# A helical minibinder against a Synechococcus cyclic nucleotide-binding domain

The surface covered by the binder was mostly helical: a stretch of nonpolar side chains bordered by charged ones, with strand and loop residues at one end. It belonged to a cyclic nucleotide-binding domain-containing protein from an unclassified Synechococcus, and the sequence used may be just one domain of that protein.

Target sequence: MSQSTPELSTIAALSGSRPTRHVKAGDIIFQPGDHGDVLYGVVSGTIALTWGSELSETVGPGGCFGVGALVDPEHRRFGTATAISDAELLEMDRPEFLFAVQELPMFGLEMLHDLECRLQELKRSVAER

Starting binder, 63 residues: SKLEYYKKKELSIDDFEEAIDYAEYELKYGNGENIEEVAELILFAYESKEKLYIDIKFKKLNS

In silico complex, binder last:
């Protein structure tokens, strides 16, 4: 019996049945004002998200970004997504996302966990006032 | 529906936590009947969080 490895993310699992996109370190994936109709899942590598000069987050394997594009057909990106490293990305439009959650409910749970983590950070920021 | 309830309000941080708890419950223990609504709620919560996060951080930078 092999030693356990960290569980693969649902993004990794979904990437096995879908095309992926490769980007190089320094590539800009989107910028503020860009029209967008897909979310991105990180299969490998690291992406920086920035909003203005002071707000930044990083997204690594198993994480998602650009999710707001699936909510509003007239969505414009709020920030910049830049590859910090060479990266492999999974793209999903709205029908693909809805199907993925139905096919793999764990994907929905992983997204909710990420959302909860970001809300805890937001609560801490407000409390520091 | 839960989605409609949250769409008609200006969401607080507590509202987000409540919506997350509902969605987690349905994904873990539901029988699949509401999974499309849950997926929609996830999308709505992510968009709403991004807008709120930017607003709060922007106010903090300008204070």
């Amino acid at each position: 019996m092999s030693q356990s490895t960290p569980e693969l993310s649902t993004i990794a699992a979904l990437s096995g049945s879908r095309p992926t996109r490769h980007v190089k370190a320094g590539d800009i994936i989107f910028q503020p004002g860009d029209h967008g109709d897909v979310l991105y899942g990180v299969v490998s590598g690291t992406i920086a998200l920035t909003w203005g000069s002071e707000l930044s987050e990083t997204v690594g394997p198993g994480g998602c970004f650009g999710v707001g594009a699936l909510v509003d057909p007239e969505h414009r990106r709020f920030g910049t997504a830049t590859a910090i490293s060479d990266a492999e990305l999974l793209e999903m439009d709205r029908p693909e996302f809805l199907f993925a959650v139905q096919e793999l409910p764990m994907f929905g749970l992983e997204m909710l966990h990420d959302l909860e983590c970001r809300l805890q950070e937001l609560k801490r920021s407000v409390a520091e006032r | 529906s839960k989605l409609e309830y949250y769409k008609k309000k200006e969401l607080s941080i507590d509202d987000f936590e409540e919506a997350i708890d509902y969605a987690e419950y349905e994904l873990k223990y539901g029988n699949g009947e509401n999974i499309e609504e849950v997926a929609e709620l996830i999308l709505f919560a992510y968009e709403s969080k991004e807008k709120l996060y930017i607003d709060i951080k922007f106010k903090k930078l300008n204070s």

All structures and binding effects described here were predicted by computation, and none was measured.

The binder met the target through its second and third helices. The second lay along the target's Leu109, Leu112 and Leu119, while the third ran from the target's Val101 and Phe97, past Met111 and Leu115, to Trp51 and Leu122. At each step, a script mutated the best design so far, and the variant was compared with that design.

## 1. Glu50Pro

Glu50Pro sharply reduced predicted binding and was discarded. The binder's Glu50, in the third helix, had hydrogen-bonded to the target's Trp51 and rested against Phe78. Proline cannot make that side-chain bond and can strain a helix, but the variant could not be placed reliably on the target, so the cause remained uncertain.

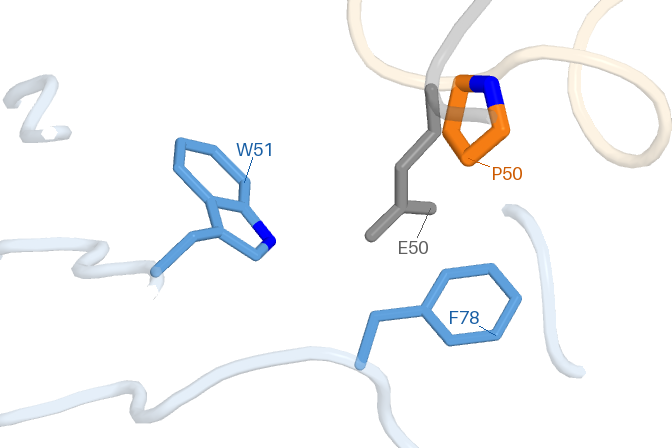
Glu50Pro is overlaid on the earlier design's pose near Trp51 and Phe78, with the old side chain gray, the new one orange and target residues blue. Throughout, dashed lines are the polar contacts of just the one model drawn; a bond that most other predictions lack is treated as absent in the text.

## 2. Leu43Asp, Ala45Ser, Glu47Asp and Glu50Arg

With Leu43Asp, Ala45Ser, Glu47Asp and Glu50Arg together, predicted affinity fell steeply, and the starting design was retained. No dependable binding geometry emerged. In the third helix, Leu43 had nestled against the target's Leu70 and Phe97, Ala45 had grazed Leu115, Glu47 had touched Val71, and Glu50 had bonded to Trp51. Burying aspartate in leucine's nonpolar site would plausibly be costly, although no single mutation could be blamed.

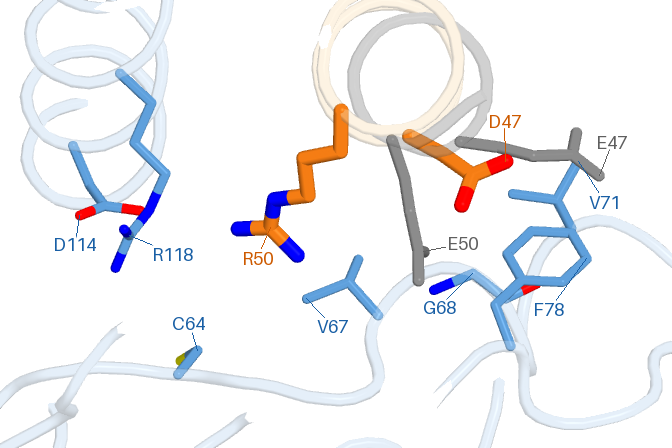
Glu50Arg and Glu47Asp are overlaid on the earlier pose, near the target's Val67, Val71, Phe78 and Arg118.

## 3. Glu47Arg

Glu47Arg left predicted binding essentially unchanged and was not kept. The binder's Glu47 had lain against the target's Val71, close to the like charge of Asp72. Arginine formed a salt bridge with Asp72 and also reached Gly68 and Phe78. The more complementary charge brought no clear benefit, perhaps because water competes for such pairs.

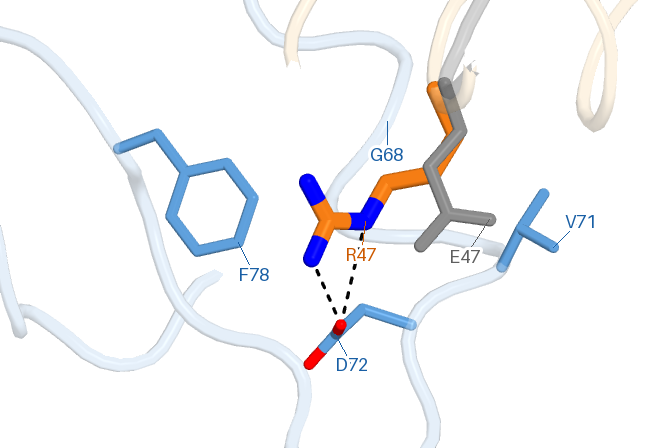
Glu47Arg is shown with the target's Gly68, Val71, Asp72 and Phe78.

## 4. Glu36Asn, Ala39Glu, Glu47Asp and Tyr53Leu

The variant carrying Glu36Asn, Ala39Glu, Glu47Asp and Tyr53Leu was far inferior by the score and was dropped. Its position on the target was unresolved. Along the third helix, Glu36 had brushed the target's Gln102, Ala39 had sat against Val101, Glu47 against Val71 and Tyr53 against Leu122. A larger, charged residue facing Val101 may have fitted poorly, but the mutations were not separated.

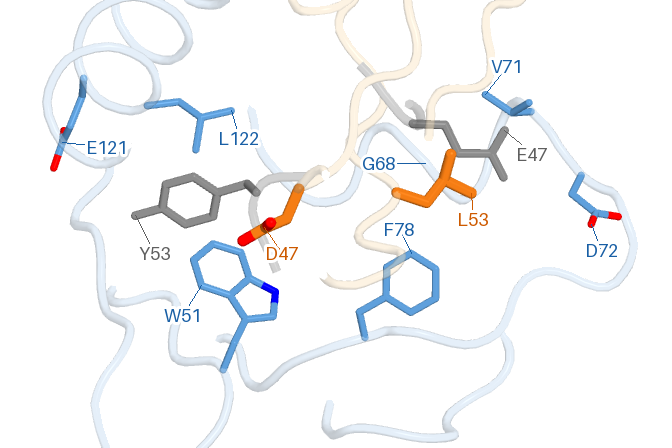
Glu47Asp and Tyr53Leu are overlaid on the earlier pose, near the target's Trp51, Val71, Asp72 and Leu122.

## 5. Phe44Tyr, Tyr46His and Tyr53Leu

Predicted affinity rose with Phe44Tyr, Tyr46His and Tyr53Leu, and this became the best design so far. Position 44 only skimmed the target's Val71, before and after. His46 gave up tyrosine's hydrogen bond to the target's Asp114, but preserved the bond to the Met111 backbone and the packing against Val67, Met111 and Leu115.

The binder's Leu53 kept contact with the target's Leu122 and added Trp51, Leu55 and Glu57. This broader fit against the strand residues could explain the gain, though it belonged to the set as a whole.

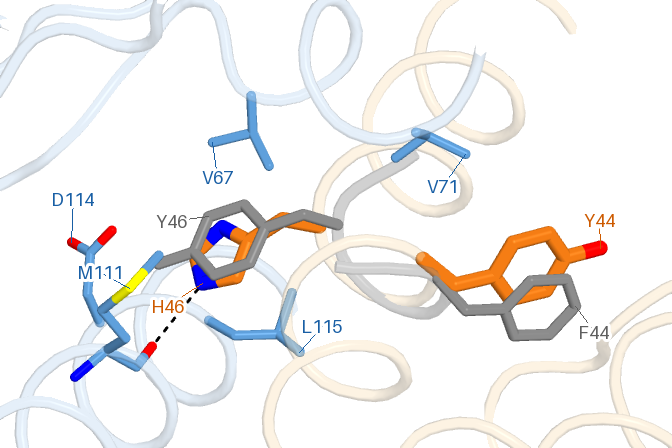
Tyr46His and Phe44Tyr are shown with the target's Val67, Val71, Met111, Asp114 and Leu115.

## 6. Glu40Trp

Glu40Trp reduced predicted binding and was rejected. The binder's Glu40, early in the third helix, had formed a salt bridge with the target's Arg94. Tryptophan instead leaned on Arg94 and Leu98, while the distant binder Leu53 lost touch with the target's Leu55. The bulky ring may have disturbed how the helix sat; the missing salt bridge need not have been the cause.

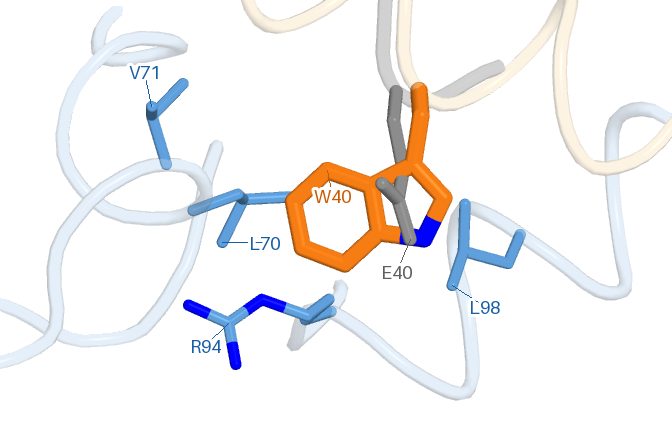
Glu40Trp is shown with the target's Leu70, Val71, Arg94 and Leu98.

## 7. Glu24Lys, Lys49Trp, Glu50Pro and Ile56Val

Combining Glu24Lys, Lys49Trp, Glu50Pro and Ile56Val improved predicted binding, and all were carried forward. In the second helix, Lys24 turned a like-charge encounter with the target's Glu116 into a salt bridge. In the third, Trp49 removed a positive charge beside the target's Arg118, traded a salt bridge with Glu57 for a hydrogen bond, and extended its packing from Leu115, Arg118 and Leu119 to Leu122. Either change might have helped, but neither was isolated.

Val56 still touched the target's Leu122 but no longer Val126, and Pro50 lay against Trp51 and Phe78. Proline had been strongly unfavorable in step 1, so its effect evidently depended on the surrounding sequence. By this step, Glu50 had already lost its hydrogen bond to Trp51.

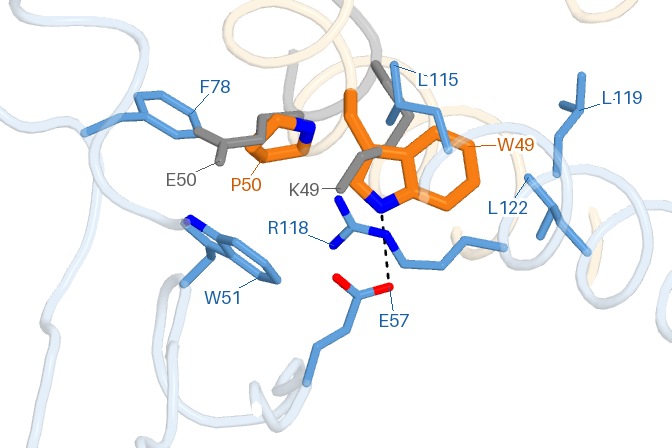
Lys49Trp and Glu50Pro are shown with the target's Trp51, Glu57, Phe78, Leu115, Arg118, Leu119 and Leu122.

## 8. Lys51Arg

Lys51Arg made no appreciable difference to predicted affinity and was set aside. At this third-helix position, neither side chain made lasting contact with the target, and the positive charge was conserved.

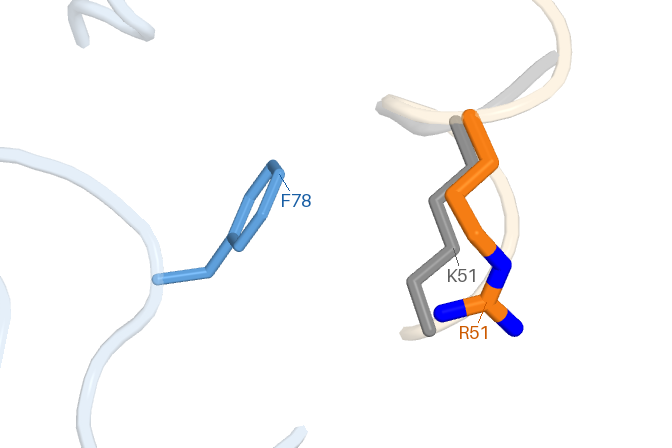
Lys51Arg is shown with the target's Phe78.

## 9. Ala45Leu

Ala45Leu was superior by the score and became the best design so far. Alanine, midway along the third helix, had scarcely reached the target's Leu115, whereas leucine packed against it. The binder's Ile35 also gained contact with the target's Pro105. Here the gain belonged to a single mutation, probably because the longer side chain covered more nonpolar surface while still suiting a helix.

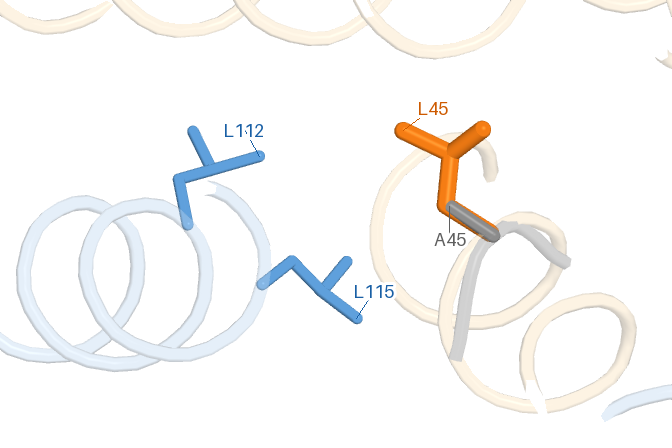
Ala45Leu is shown with the target's Leu112 and Leu115.

## 10. Glu47Gln

Predicted binding was effectively unchanged by Glu47Gln, so glutamate stayed. Both side chains rested on the target's Gly68 and Val71. Together with the arginine of step 3, this suggested that charge mattered little at binder position 47.

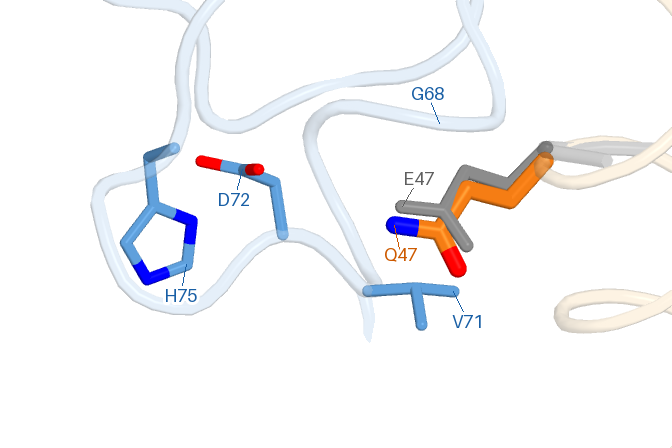
Glu47Gln is shown with the target's Gly68, Val71, Asp72 and His75.

## 11. Ile35Val, Glu40Ala and Leu52Phe

Ile35Val, Glu40Ala and Leu52Phe, all in the third helix, together held predicted affinity about level and were not adopted. The shorter Val35 retained the target's Val101 and Gln102 but lost Pro105. Ala40 gave up the salt bridge to Arg94, and Phe52 met Leu122 as leucine had. The bridge appeared dispensable, although opposing effects could have cancelled.

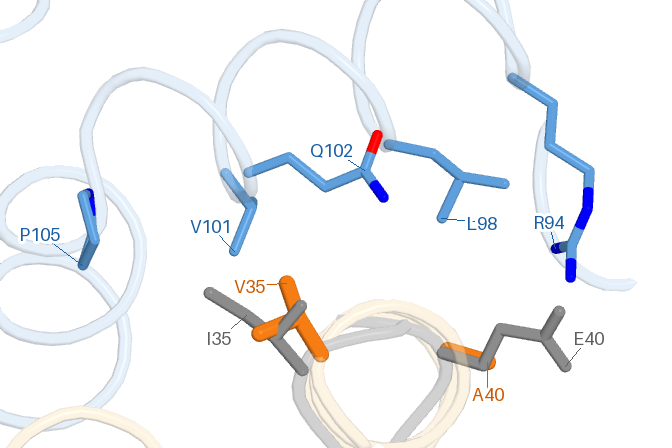
Ile35Val and Glu40Ala are shown with the target's Arg94, Leu98, Val101, Gln102 and Pro105.

## 12. Leu27Gln

Leu27Gln scored about the same as the best design so far and was not kept. Leucine, in the second helix, had covered the target's Gly108 and Leu109. Glutamine stayed against Leu109 and hydrogen-bonded to the Pro105 backbone, while the binder's Ile20 and Ile35 lost some packing. The new bond may have offset those losses.

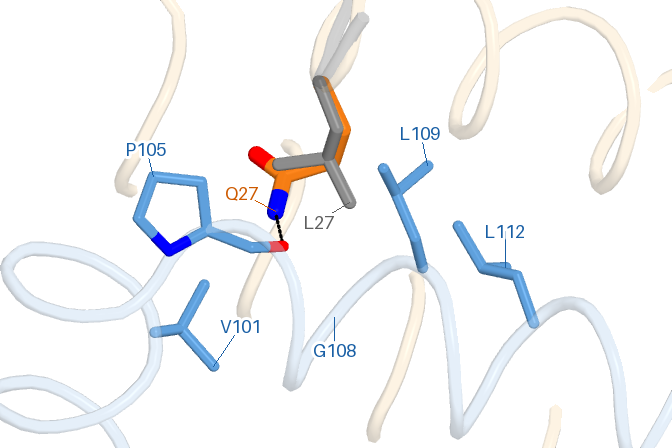
Leu27Gln is shown with the target's Pro105, Gly108, Leu109 and Leu112.

## 13. Leu27Ile

With Leu27Ile, predicted binding remained much as it was, and leucine was retained. Isoleucine kept the contacts with the target's Gly108 and Leu109 and reached Pro105, which the binder's Ile35 released. Nonpolar contact seemed to have been redistributed rather than increased.

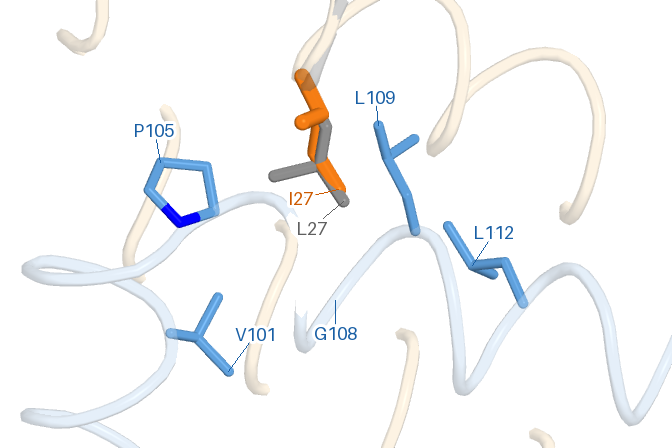
Leu27Ile is shown with the target's Pro105, Gly108, Leu109 and Leu112.

## 14. Phe16Asp, Ile20Ala, Pro50Gln and Ile54Met

Predicted affinity fell markedly with Phe16Asp, Ile20Ala, Pro50Gln and Ile54Met, and the set was discarded. In the second helix, Phe16 had packed against the target's Leu119, and Ile20 against Leu112, Leu115 and Glu116. Asp16 made no persistent contact, and Ala20 only grazed Leu112 and Glu116.

In the third helix, Gln50 kept the target's Phe78 but lost Trp51, while Met54 exchanged Leu55 and Phe78 for Trp51. The binder's His46 also lost its bond to the target's Met111 backbone and gained one to Arg118. Uncovering the target's leucines was a likely cause of the decline, though not an isolated one.

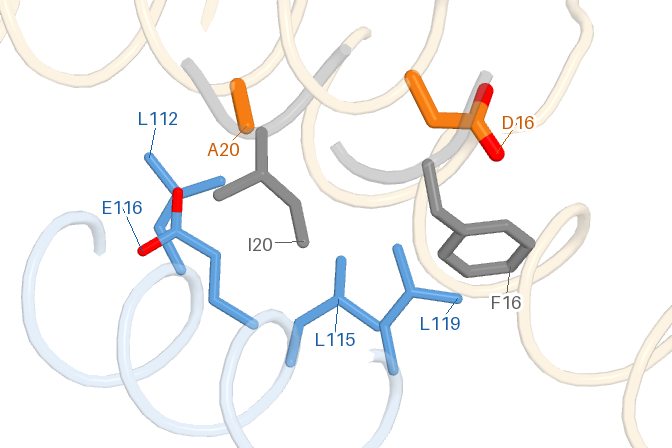
Ile20Ala and Phe16Asp are shown with the target's Leu112, Leu115, Glu116 and Leu119.

## 15. Glu17Gln

Glu17Gln had no clear effect on predicted binding and was left out. The second-helix glutamate had formed a salt bridge with the target's Lys123. Glutamine hydrogen-bonded to Glu116, Gln120 and Lys123 and still touched Leu119, so neutral bonds apparently substituted for the ion pair.

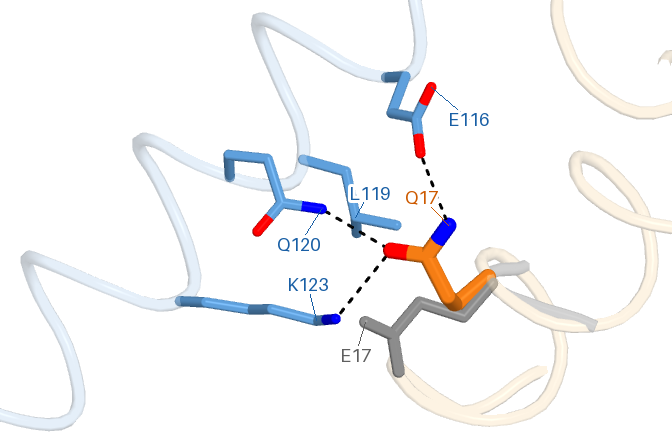
Glu17Gln is shown with the target's Glu116, Leu119, Gln120 and Lys123.

## 16. Glu40Lys

After Glu40Lys, predicted affinity was about the same, and glutamate remained. Lysine replaced the salt bridge with a like charge near the target's Arg94 and packed against Leu98. Tolerance of this reversal suggested that tryptophan's size or shape, more than the lost charge, had caused the decline in step 6.

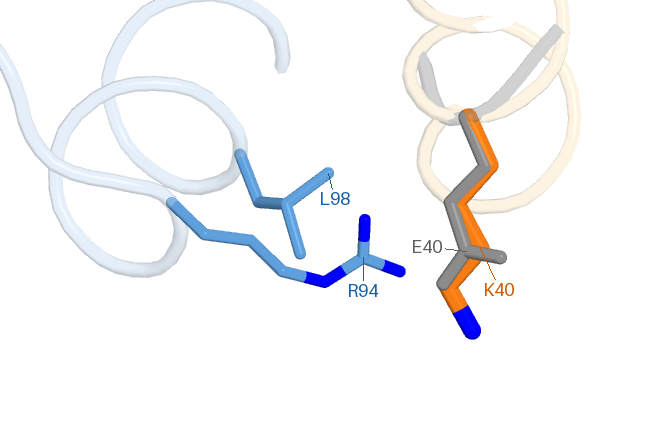
Glu40Lys is shown with the target's Arg94 and Leu98.

## The resulting design

The best design overall came from step 9 and carried Glu24Lys, Phe44Tyr, Ala45Leu, Tyr46His, Lys49Trp, Glu50Pro, Tyr53Leu and Ile56Val. It was far superior to the starting design by the score, and its interface was predicted with confidence.

Final sequence: SKLEYYKKKELSIDDFEEAIDYAKYELKYGNGENIEEVAELILYLHESWPKLLIDVKFKKLNS

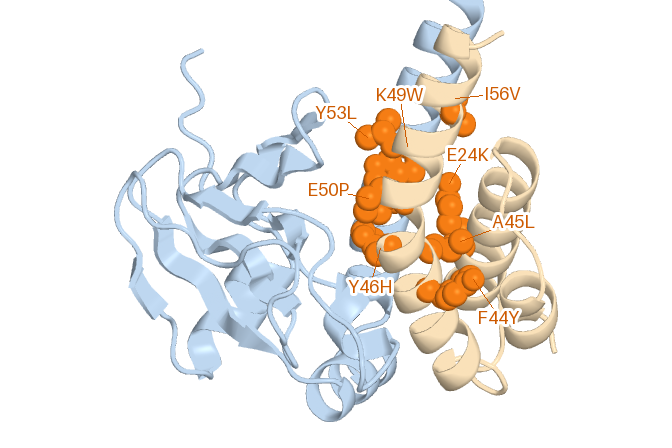
The final complex is shown with the target pale blue, the binder pale orange and the side chains that differ from the start as orange spheres.

## What the target asked of a binder

The predictions favored nonpolar cover for the target's Leu112, Leu115, Leu119 and Leu122, supplied by the binder's Phe16, Ile20, Leu45, Trp49 and Leu53. Of these, only Leu45 was tested alone. The binder's Ala39, Ile42 and Leu43 continued the nonpolar face across the target's Val101, Phe97 and Leu70. Favored combinations also included a hydrogen-bonding ring at binder position 46, beside the target's Met111, and lysine at 24, opposite Glu116.

Binder positions 17, 27, 40, 47 and 51 accepted substitutions without predicted gain, and none of the charge pairs tested singly clearly mattered. The predictions disfavored tryptophan at 40, along with combinations that put acidic residues at 16, 39 or 43 or trimmed Ile20 to alanine. Proline at 50 was strongly disfavored in the starting design and was accommodated only alongside other mutations.